Reshaping an antibody interface with ribosome-binding factor A

The target was ribosome-binding factor A from Mycoplasma: MSTVTHQKKEKMFLRAVSQIISEEIKNVNVSYSTVTDVKLSRDGSHLNVYLTFESSKERSLESLQKARGFIRTQLSKRVSLRKVPEIHLKHDSSMETGKRIDEILENIKNNEK

The starting design was an antibody Fv: VH: EVQLQESGPSLVKPSQTLSLTCSVTGDSITKMSWSWIRKFPGNKLEYMGYISYSGYTSYHPSLKSRISITRDTSKNQHYLQLSSVTTEDTATYYCANRVLGYWGEGTLVTVSA VL: DIVLTQSPATLSVTPGDSVSLSCRASQSILFKLHWYQQKSHESPRLLIKYADESLSGIPSRFSGSGSGTDFTLSINSVETEDFGMYFCQQSFSFPETFGGGTKLEIK

The predicted pose of the binder on its target:
Amino acid sequence: MSTVTHQKKEKMFLRAVSQIISEEIKNVNVSYSTVTDVKLSRDGSHLNVYLTFESSKERSLESLQKARGFIRTQLSKRVSLRKVPEIHLKHDSSMETGKRIDEILENIKNNEK
Amino acid sequence: EVQLQESGPSLVKPSQTLSLTCSVTGDSITKMSWSWIRKFPGNKLEYMGYISYSGYTSYHPSLKSRISITRDTSKNQHYLQLSSVTTEDTATYYCANRVLGYWGEGTLVTVSA
Amino acid sequence: DIVLTQSPATLSVTPGDSVSLSCRASQSILFKLHWYQQKSHESPRLLIKYADESLSGIPSRFSGSGSGTDFTLSINSVETEDFGMYFCQQSFSFPETFGGGTKLEIK
């Protein structure tokens, strides 16, 4: 599978998971949250989802873990793939969200060659 | 199908508490998170805060000491209270859903002696 | 707070013209930029979500593009009902913020 195709899948998952977490999750006690990045494994079977939270990050992440199954189910409805990856929710541990975003943009530029 | 309507006084005196109600029809407020936004004279929009369907609130830092967003699920309403108002709080106040796809009609509140 | 700078402040056009409205973010917000229209005496209406996603019921002449810090709302062949205010809004970081708006007016 080409690097461009893998990155297109990651972009698709980033959009889908962002919308699911923003619009569809309920009955979970979390602060305002934002998906900042995703990383798809090389074989496409695992998706790391990186998030930031307005407050209470440890409690919010722990609460959100209870919704992994729901997120995977909603993801399967939004994407046309035979196999939907397992979802792994992680706090974005980068100290600088801007640095994380810059790294993403640089990877895009490197793949355009 | 989902409709929102703001209600409350159109004139509030300085130092008093501004209290507004958002009435929702067409669906239950427990299925969504809700936001309050205001538009100042001169077309400046400010996101004030939100309440999740689990009752978690997040407030704009500049308002945190004066703002309260609450709800009453039996009346299908959510509420904004803003204490210690000044003339700088004169604005049109809107309620909306979390992703700002549904907006109320807005209500102009003037703060004047 | 993330600052969104919209330009131009005012855009005067004749119906039938095609236009582009700019929104620039003070830091990267990925694709989490949304466009709203607000006509006189109306509430804001969501036109484009997540930089480029169209919504049901929005005319196809509206389209969005961009990512990171630079975003564009394009209107192909402006119609008389399109005149009004246009705002961008980010949902990347709390508090969510809006741009200062672009007024689209008849020439």

Residues are numbered sequentially along each chain. The light chain faced a target helix running from L14 to E23 and a strand from S33 to T36. The heavy chain faced the loop between them, and both chains approached target Y32 and E54. All structures and changes in binding described here were predicted, and none was measured.

The first design carried heavy Y53->R/light Y50->M. Heavy Y53, in CDR-H2, lay against target I25 and K26 and hydrogen-bonded to their backbone. Light Y50, in CDR-L2, touched target Q19 and bonded through its own backbone to R15. For this pair, the model expected binding to fall steeply. No reliable complex emerged, so the loss could not be assigned to either mutation.

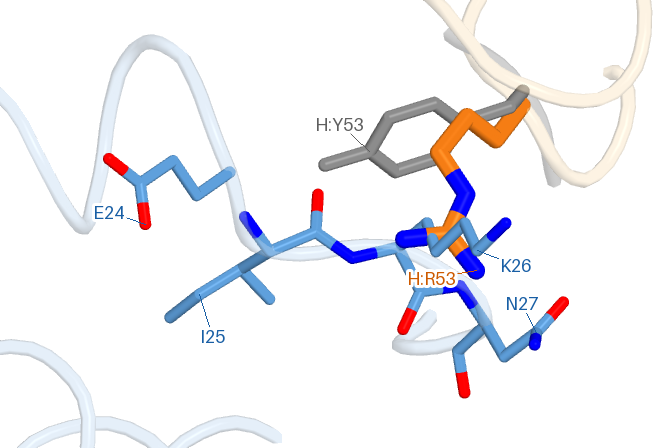
Heavy Y53->R overlaid on the earlier pose near target E24 to N27, with the old side chain gray, the new one orange and target residues blue. Throughout, dashed lines are the polar contacts of just the one model drawn; the discussion ignores those that don't recur across predictions.

The next design combined heavy Y53->P/light F31->W. The heavy tyrosine met the target loop, while light F31, in CDR-L1, rested on target L14, R15 and S18. With both included, the binder was predicted to underperform the starting design badly. Its placement was uncertain. Proline may have distorted CDR-H2, or tryptophan may have crowded the helix.

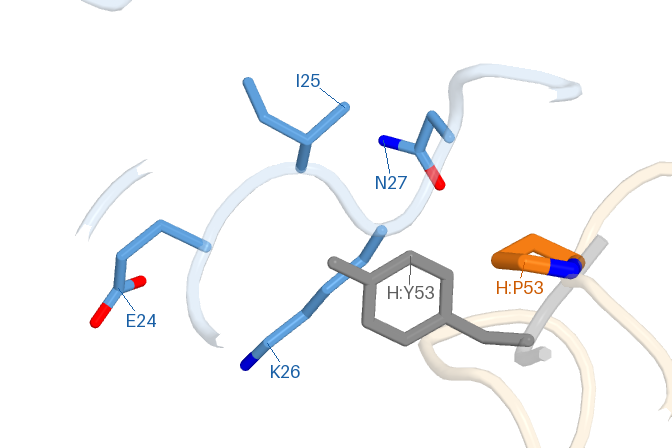
Heavy Y53->P beside target E24 to N27.

In heavy S58->K/light D52->K, two CDR positions became lysine. Heavy S58 had hydrogen-bonded to target E54, and light D52 had formed a salt bridge with target R15. The predicted effect was strongly negative, with no dependable pose. Placing a positive charge beside R15 was a plausible cause, although the heavy mutation could also have contributed.

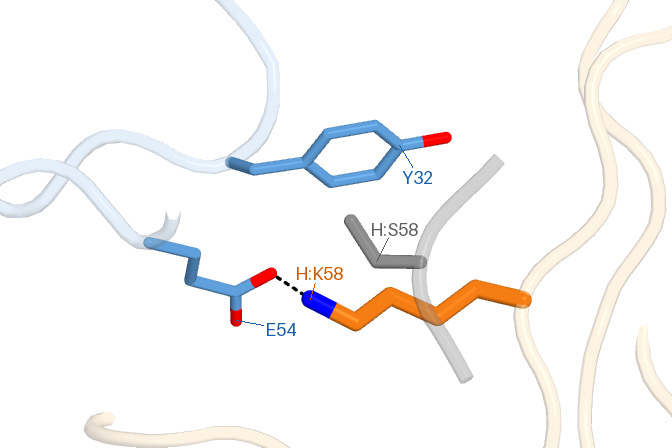
Heavy S58->K with target Y32 and E54.

Light L30->M/light E53->T altered a leucine touching target T36 and a glutamate that paired with target R15 and hydrogen-bonded to Q19. This pair was a heavy loser for predicted binding. New contacts could not be trusted, but threonine is shorter than glutamate and has no charge to offer R15, which may have mattered.

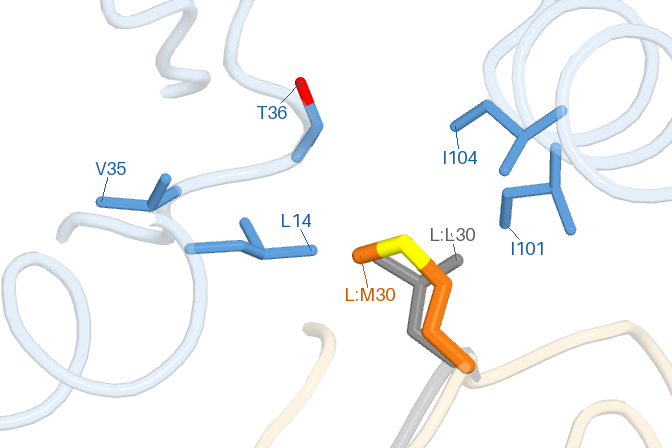
Light L30->M overlaid on the earlier pose near target L14, V35 and T36.

Heavy Y53->F/light K49->F removed the hydroxyl from the tyrosine at target I25 and K26 and replaced a framework lysine that grazed target Q19 and E23. The model expected binding to drop sharply. It could not place the antibody convincingly, and the modest contacts of light K49 did not explain so large a change.

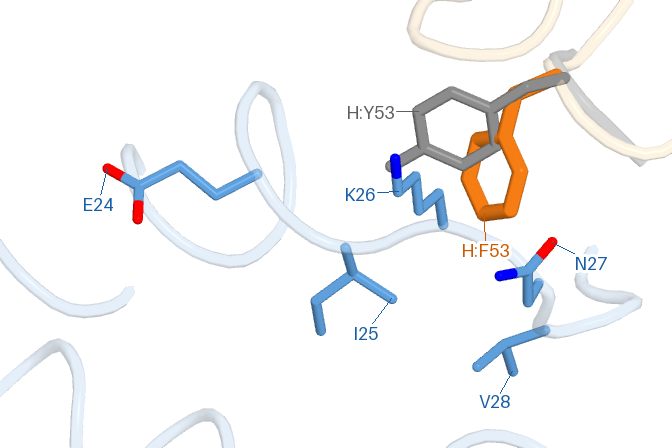
Heavy Y53->F overlaid on the earlier pose near target E24 to V28.

Heavy Y53->L was then made alone, again replacing the ring that met target I25 and K26. The binder was predicted to track the starting design closely, and the mutation was not kept. Leucine still touched K26, but the backbone hydrogen bonds were gone, as was a salt bridge between heavy K64 and target E54. The tyrosine therefore appeared dispensable.

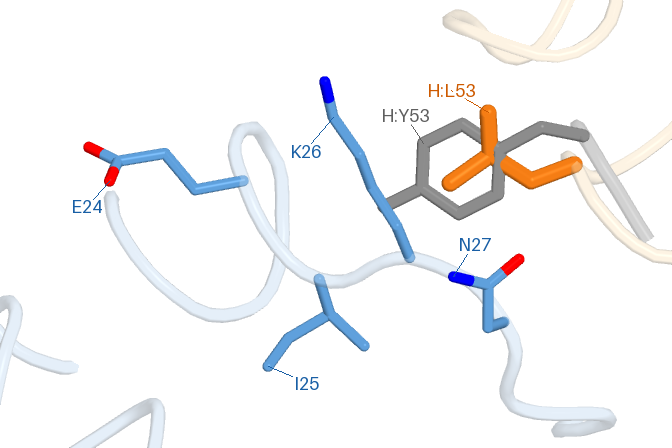
Heavy Y53->L beside target E24 to N27.

Light F31->L/light D52->G changed the ring lying on target L14, R15 and S18 together with the aspartate paired with R15. The computed effect on binding was severely negative, and the complex was poorly defined. Both mutations took something from the surroundings of R15, so lost packing, lost charge or both could have been responsible.

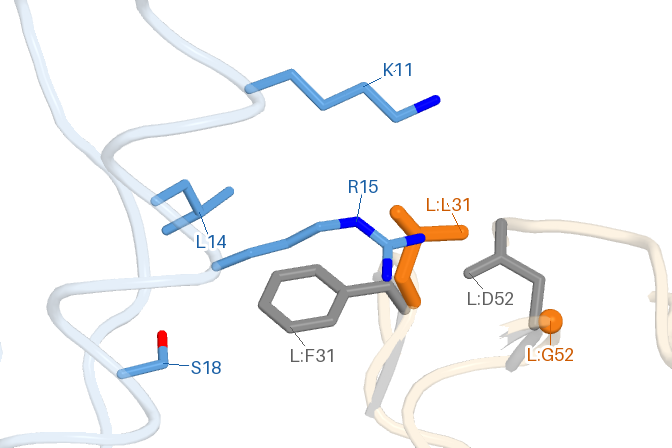
Light F31->L/light D52->G overlaid on the earlier pose near target L14, R15 and S18.

Heavy Y53->W/light D52->Y put larger aromatic residues at the contact with target I25 and K26 and at the salt bridge to R15. This design ranked as a large loser for predicted binding, without a credible pose. Every replacement of light D52 had accompanied such a loss, suggesting that its charge mattered, though it was never mutated alone.

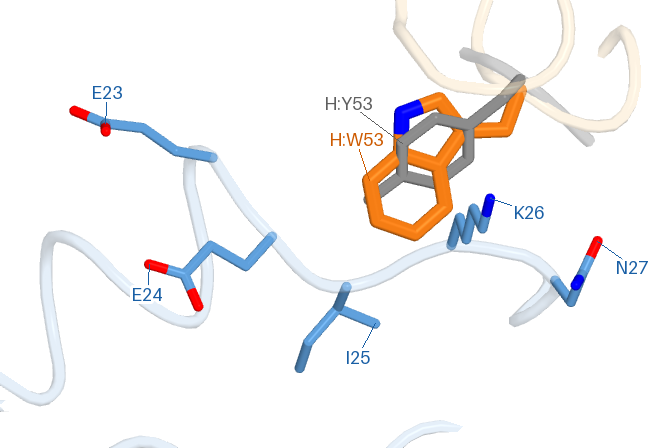
Heavy Y53->W overlaid on the earlier pose near target E23 to N27.

In heavy Y53->L/light K32->A, the leucine substitution at the target loop was joined by a mutation in CDR-L1. Light K32 had leaned on target T34 and hydrogen-bonded to the backbone of V35. The model expected binding to fall a long way and gave no trustworthy arrangement. Because the leucine had been neutral alone, suspicion fell on alanine, which could neither reach the strand nor donate a side-chain hydrogen bond.

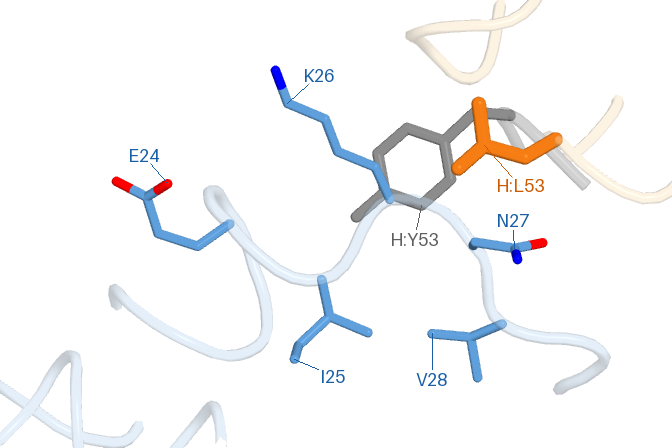
Heavy Y53->L beside target E24 to V28.

Heavy Y53->L/heavy S58->D paired the same leucine with replacement of the serine bonded to target E54. With these included, the binder was predicted to trail the starting design by a wide margin. The pose was again unresolved. Aspartate was the likelier culprit, since its negative charge would have faced that of E54.

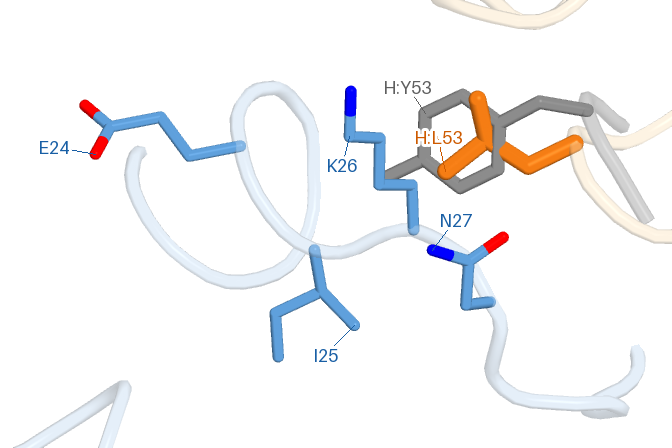
Heavy Y53->L overlaid on the earlier pose near target E24 to N27.

Light E96->L changed a CDR-L3 glutamate that touched and hydrogen-bonded to target Y32. The predicted effect was positive, and this became the working design. Leucine kept the packing against Y32, and the backbone of light S91 gained a hydrogen bond to that residue, while heavy K64 lost its bridge to target E54. Burying a charge is costly, so a nonpolar neighbor probably suited the tyrosine ring better.

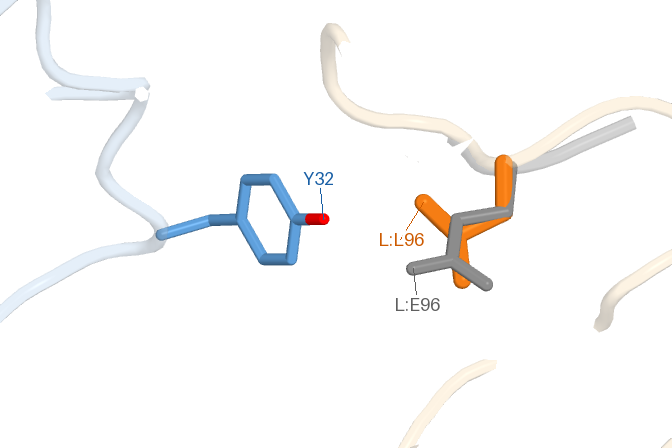
Light E96->L beside target Y32.

Heavy K31->S/heavy Y53->S was made on this background. Heavy K31, in CDR-H1, bonded through its backbone to target K26, and heavy Y53 now lay against K26 and N27, bonding to their backbone. The pair was a winner for predicted binding, and both serines entered the working design. Heavy S31 retained the backbone bond, heavy S53 only brushed the loop, and heavy S54 came to rest on target N27. Smaller side chains may have let the loop settle, and removing a lysine near K26 may have eased repulsion, but the contributions were not separated.

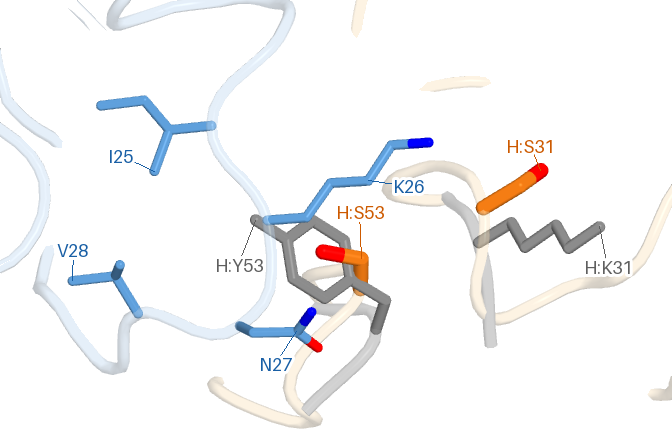
Heavy K31->S/heavy Y53->S beside target I25 to V28.

Heavy V99->N/light K32->Y replaced a CDR-H3 valine touching target E23 and the lysine that met target T34 and V35. The model expected binding to rise, and both mutations were carried forward. Heavy N99 made little contact with E23. Light Y32 preserved the interactions with T34 and the V35 backbone while adding packing and a hydrogen bond to target S18. Spanning helix and strand offered a plausible explanation, although the asparagine could have shared in the gain.

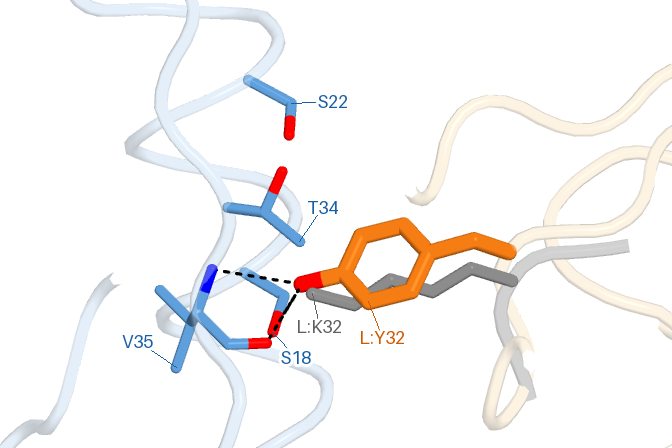
Light K32->Y with target S18, S22, T34 and V35.

Heavy S54->N/light Y50->F changed the serine resting on target N27 and a tyrosine that now touched target Q19 and E23, hydrogen-bonding to the latter. With both included, the binder was predicted to stay level with the working design, which was left unchanged. Heavy N54 touched and bonded to target N29. Light F50 lost the bond to E23 but kept the packing and its backbone bond to R15. Either both changes were minor or they offset each other.

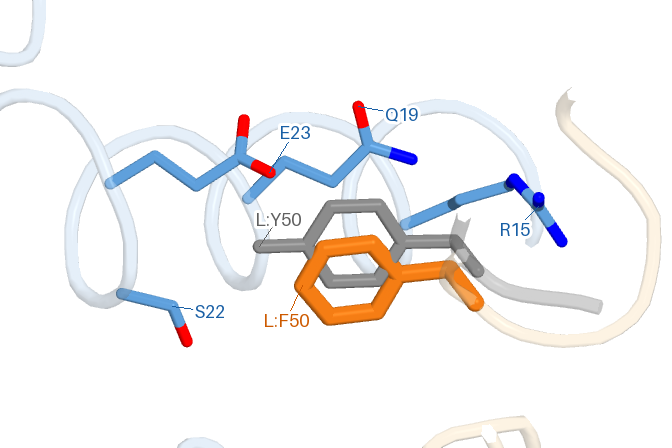
Light Y50->F with target R15, Q19, S22 and E23.

Heavy S58->R replaced only the serine hydrogen-bonded to target E54. The computed effect was negative, so serine stayed. Arginine lay against E54 and formed a salt bridge, and these contacts did not account for the loss. Together with the lysine and aspartate designs, the result suggested that this position preferred a small, uncharged residue.

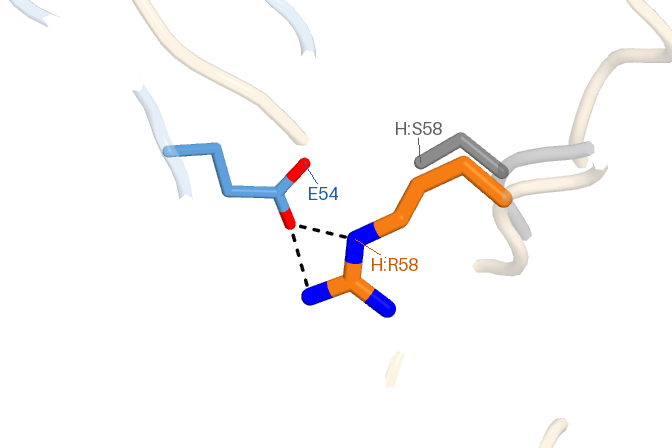
Heavy S58->R beside target E54.

Heavy N99->H/light Y50->Q altered the asparagine at the edge of target E23 and the ring covering Q19 and E23. The pair was a loser for predicted binding and was set aside. Histidine made fuller contact with E23. Glutamine kept the backbone bond to R15 and bonded to Q19, but no longer reached E23. Light E53 also lost its bridge to target R15, and light F92 its packing on T36. The ring may have helped seat the light chain, though histidine could not be excluded as a cause.

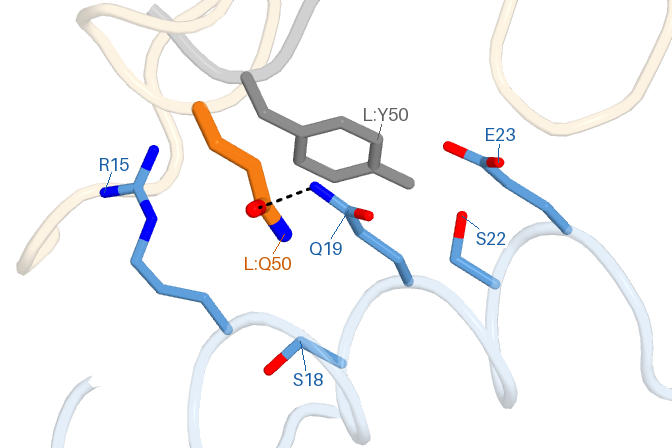
Light Y50->Q with target R15, S18, Q19, S22 and E23.

Heavy Y50->F changed a CDR-H2 tyrosine that lay against target Y32 and hydrogen-bonded to its backbone. The model expected binding to hold, and the working design kept its tyrosine. Phenylalanine preserved the packing without the hydrogen bond, implying that the hydroxyl contributed little overall.

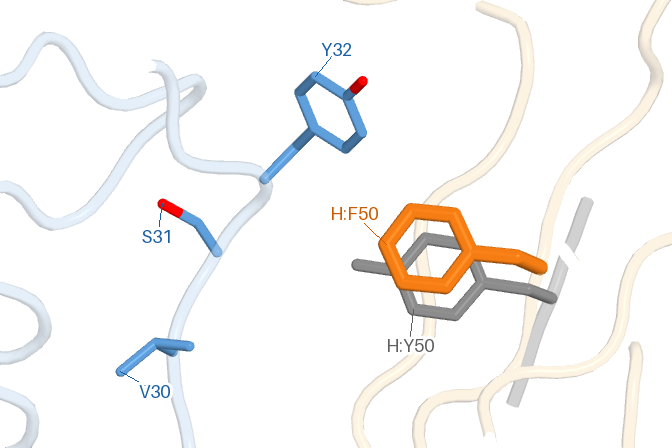
Heavy Y50->F beside target V30, S31 and Y32.

Light Y32->L replaced the tyrosine linking target S18, T34 and the V35 backbone. With leucine included, the binder was predicted to underperform the working design, and the mutation was dropped. Leucine scarcely reached T34 and made neither hydrogen bond, a loss apparently not offset by a new bond from light Y50 to target S22. As with alanine, the position seemed to need more reach and a polar tip.

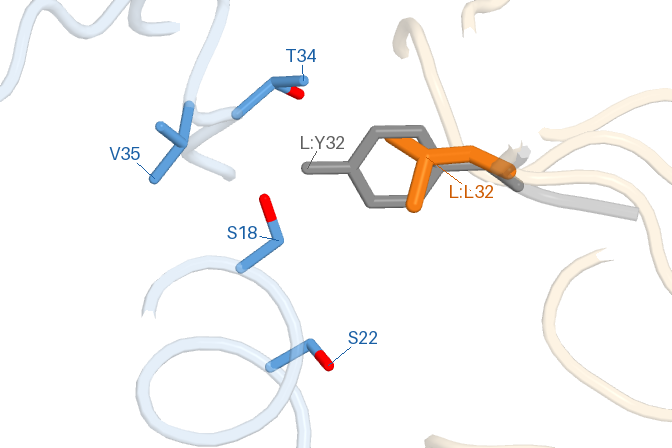
Light Y32->L with target S18, S22, T34 and V35.

The best design overall carried heavy K31->S/heavy Y53->S/heavy V99->N/light K32->Y/light E96->L. It was predicted to bind far better than the starting design, with a confidently modelled interface.

Its sequence was: VH: EVQLQESGPSLVKPSQTLSLTCSVTGDSITSMSWSWIRKFPGNKLEYMGYISSSGYTSYHPSLKSRISITRDTSKNQHYLQLSSVTTEDTATYYCANRNLGYWGEGTLVTVSA VL: DIVLTQSPATLSVTPGDSVSLSCRASQSILFYLHWYQQKSHESPRLLIKYADESLSGIPSRFSGSGSGTDFTLSINSVETEDFGMYFCQQSFSFPLTFGGGTKLEIK

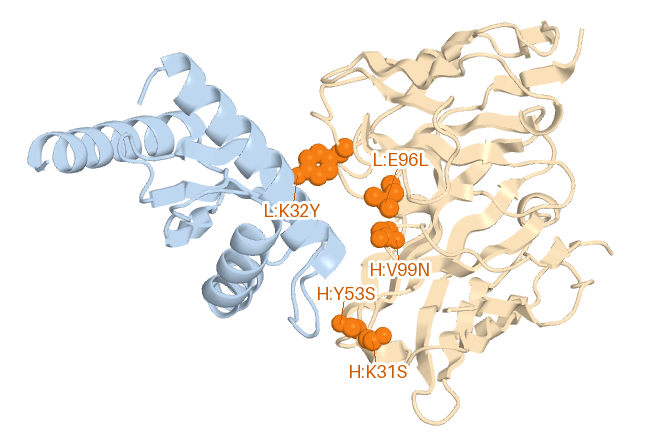
The whole final complex, with the target pale blue, the binder pale orange and side chains that differ from the start shown as orange spheres.

Against this target, the predictions favored enclosing target Y32 with a nonpolar leucine at light 96 and a ring at heavy 50, alongside light F94 and heavy R98. They favored tyrosine at light 32, able to hydrogen-bond to both helix and strand. On the helix, they supported keeping light F31, an aromatic residue at light 50, and the acidic light D52 and E53 beside target R15, although this evidence came from paired mutations. Small polar residues at heavy 31 and 53, tested together, suited the target loop at K26 and N27, and serine at heavy 58 suited target E54. The changes to avoid were removing negative charge near R15, placing a short nonpolar residue at light 32, and introducing a charge at heavy 58, even one that formed a salt bridge.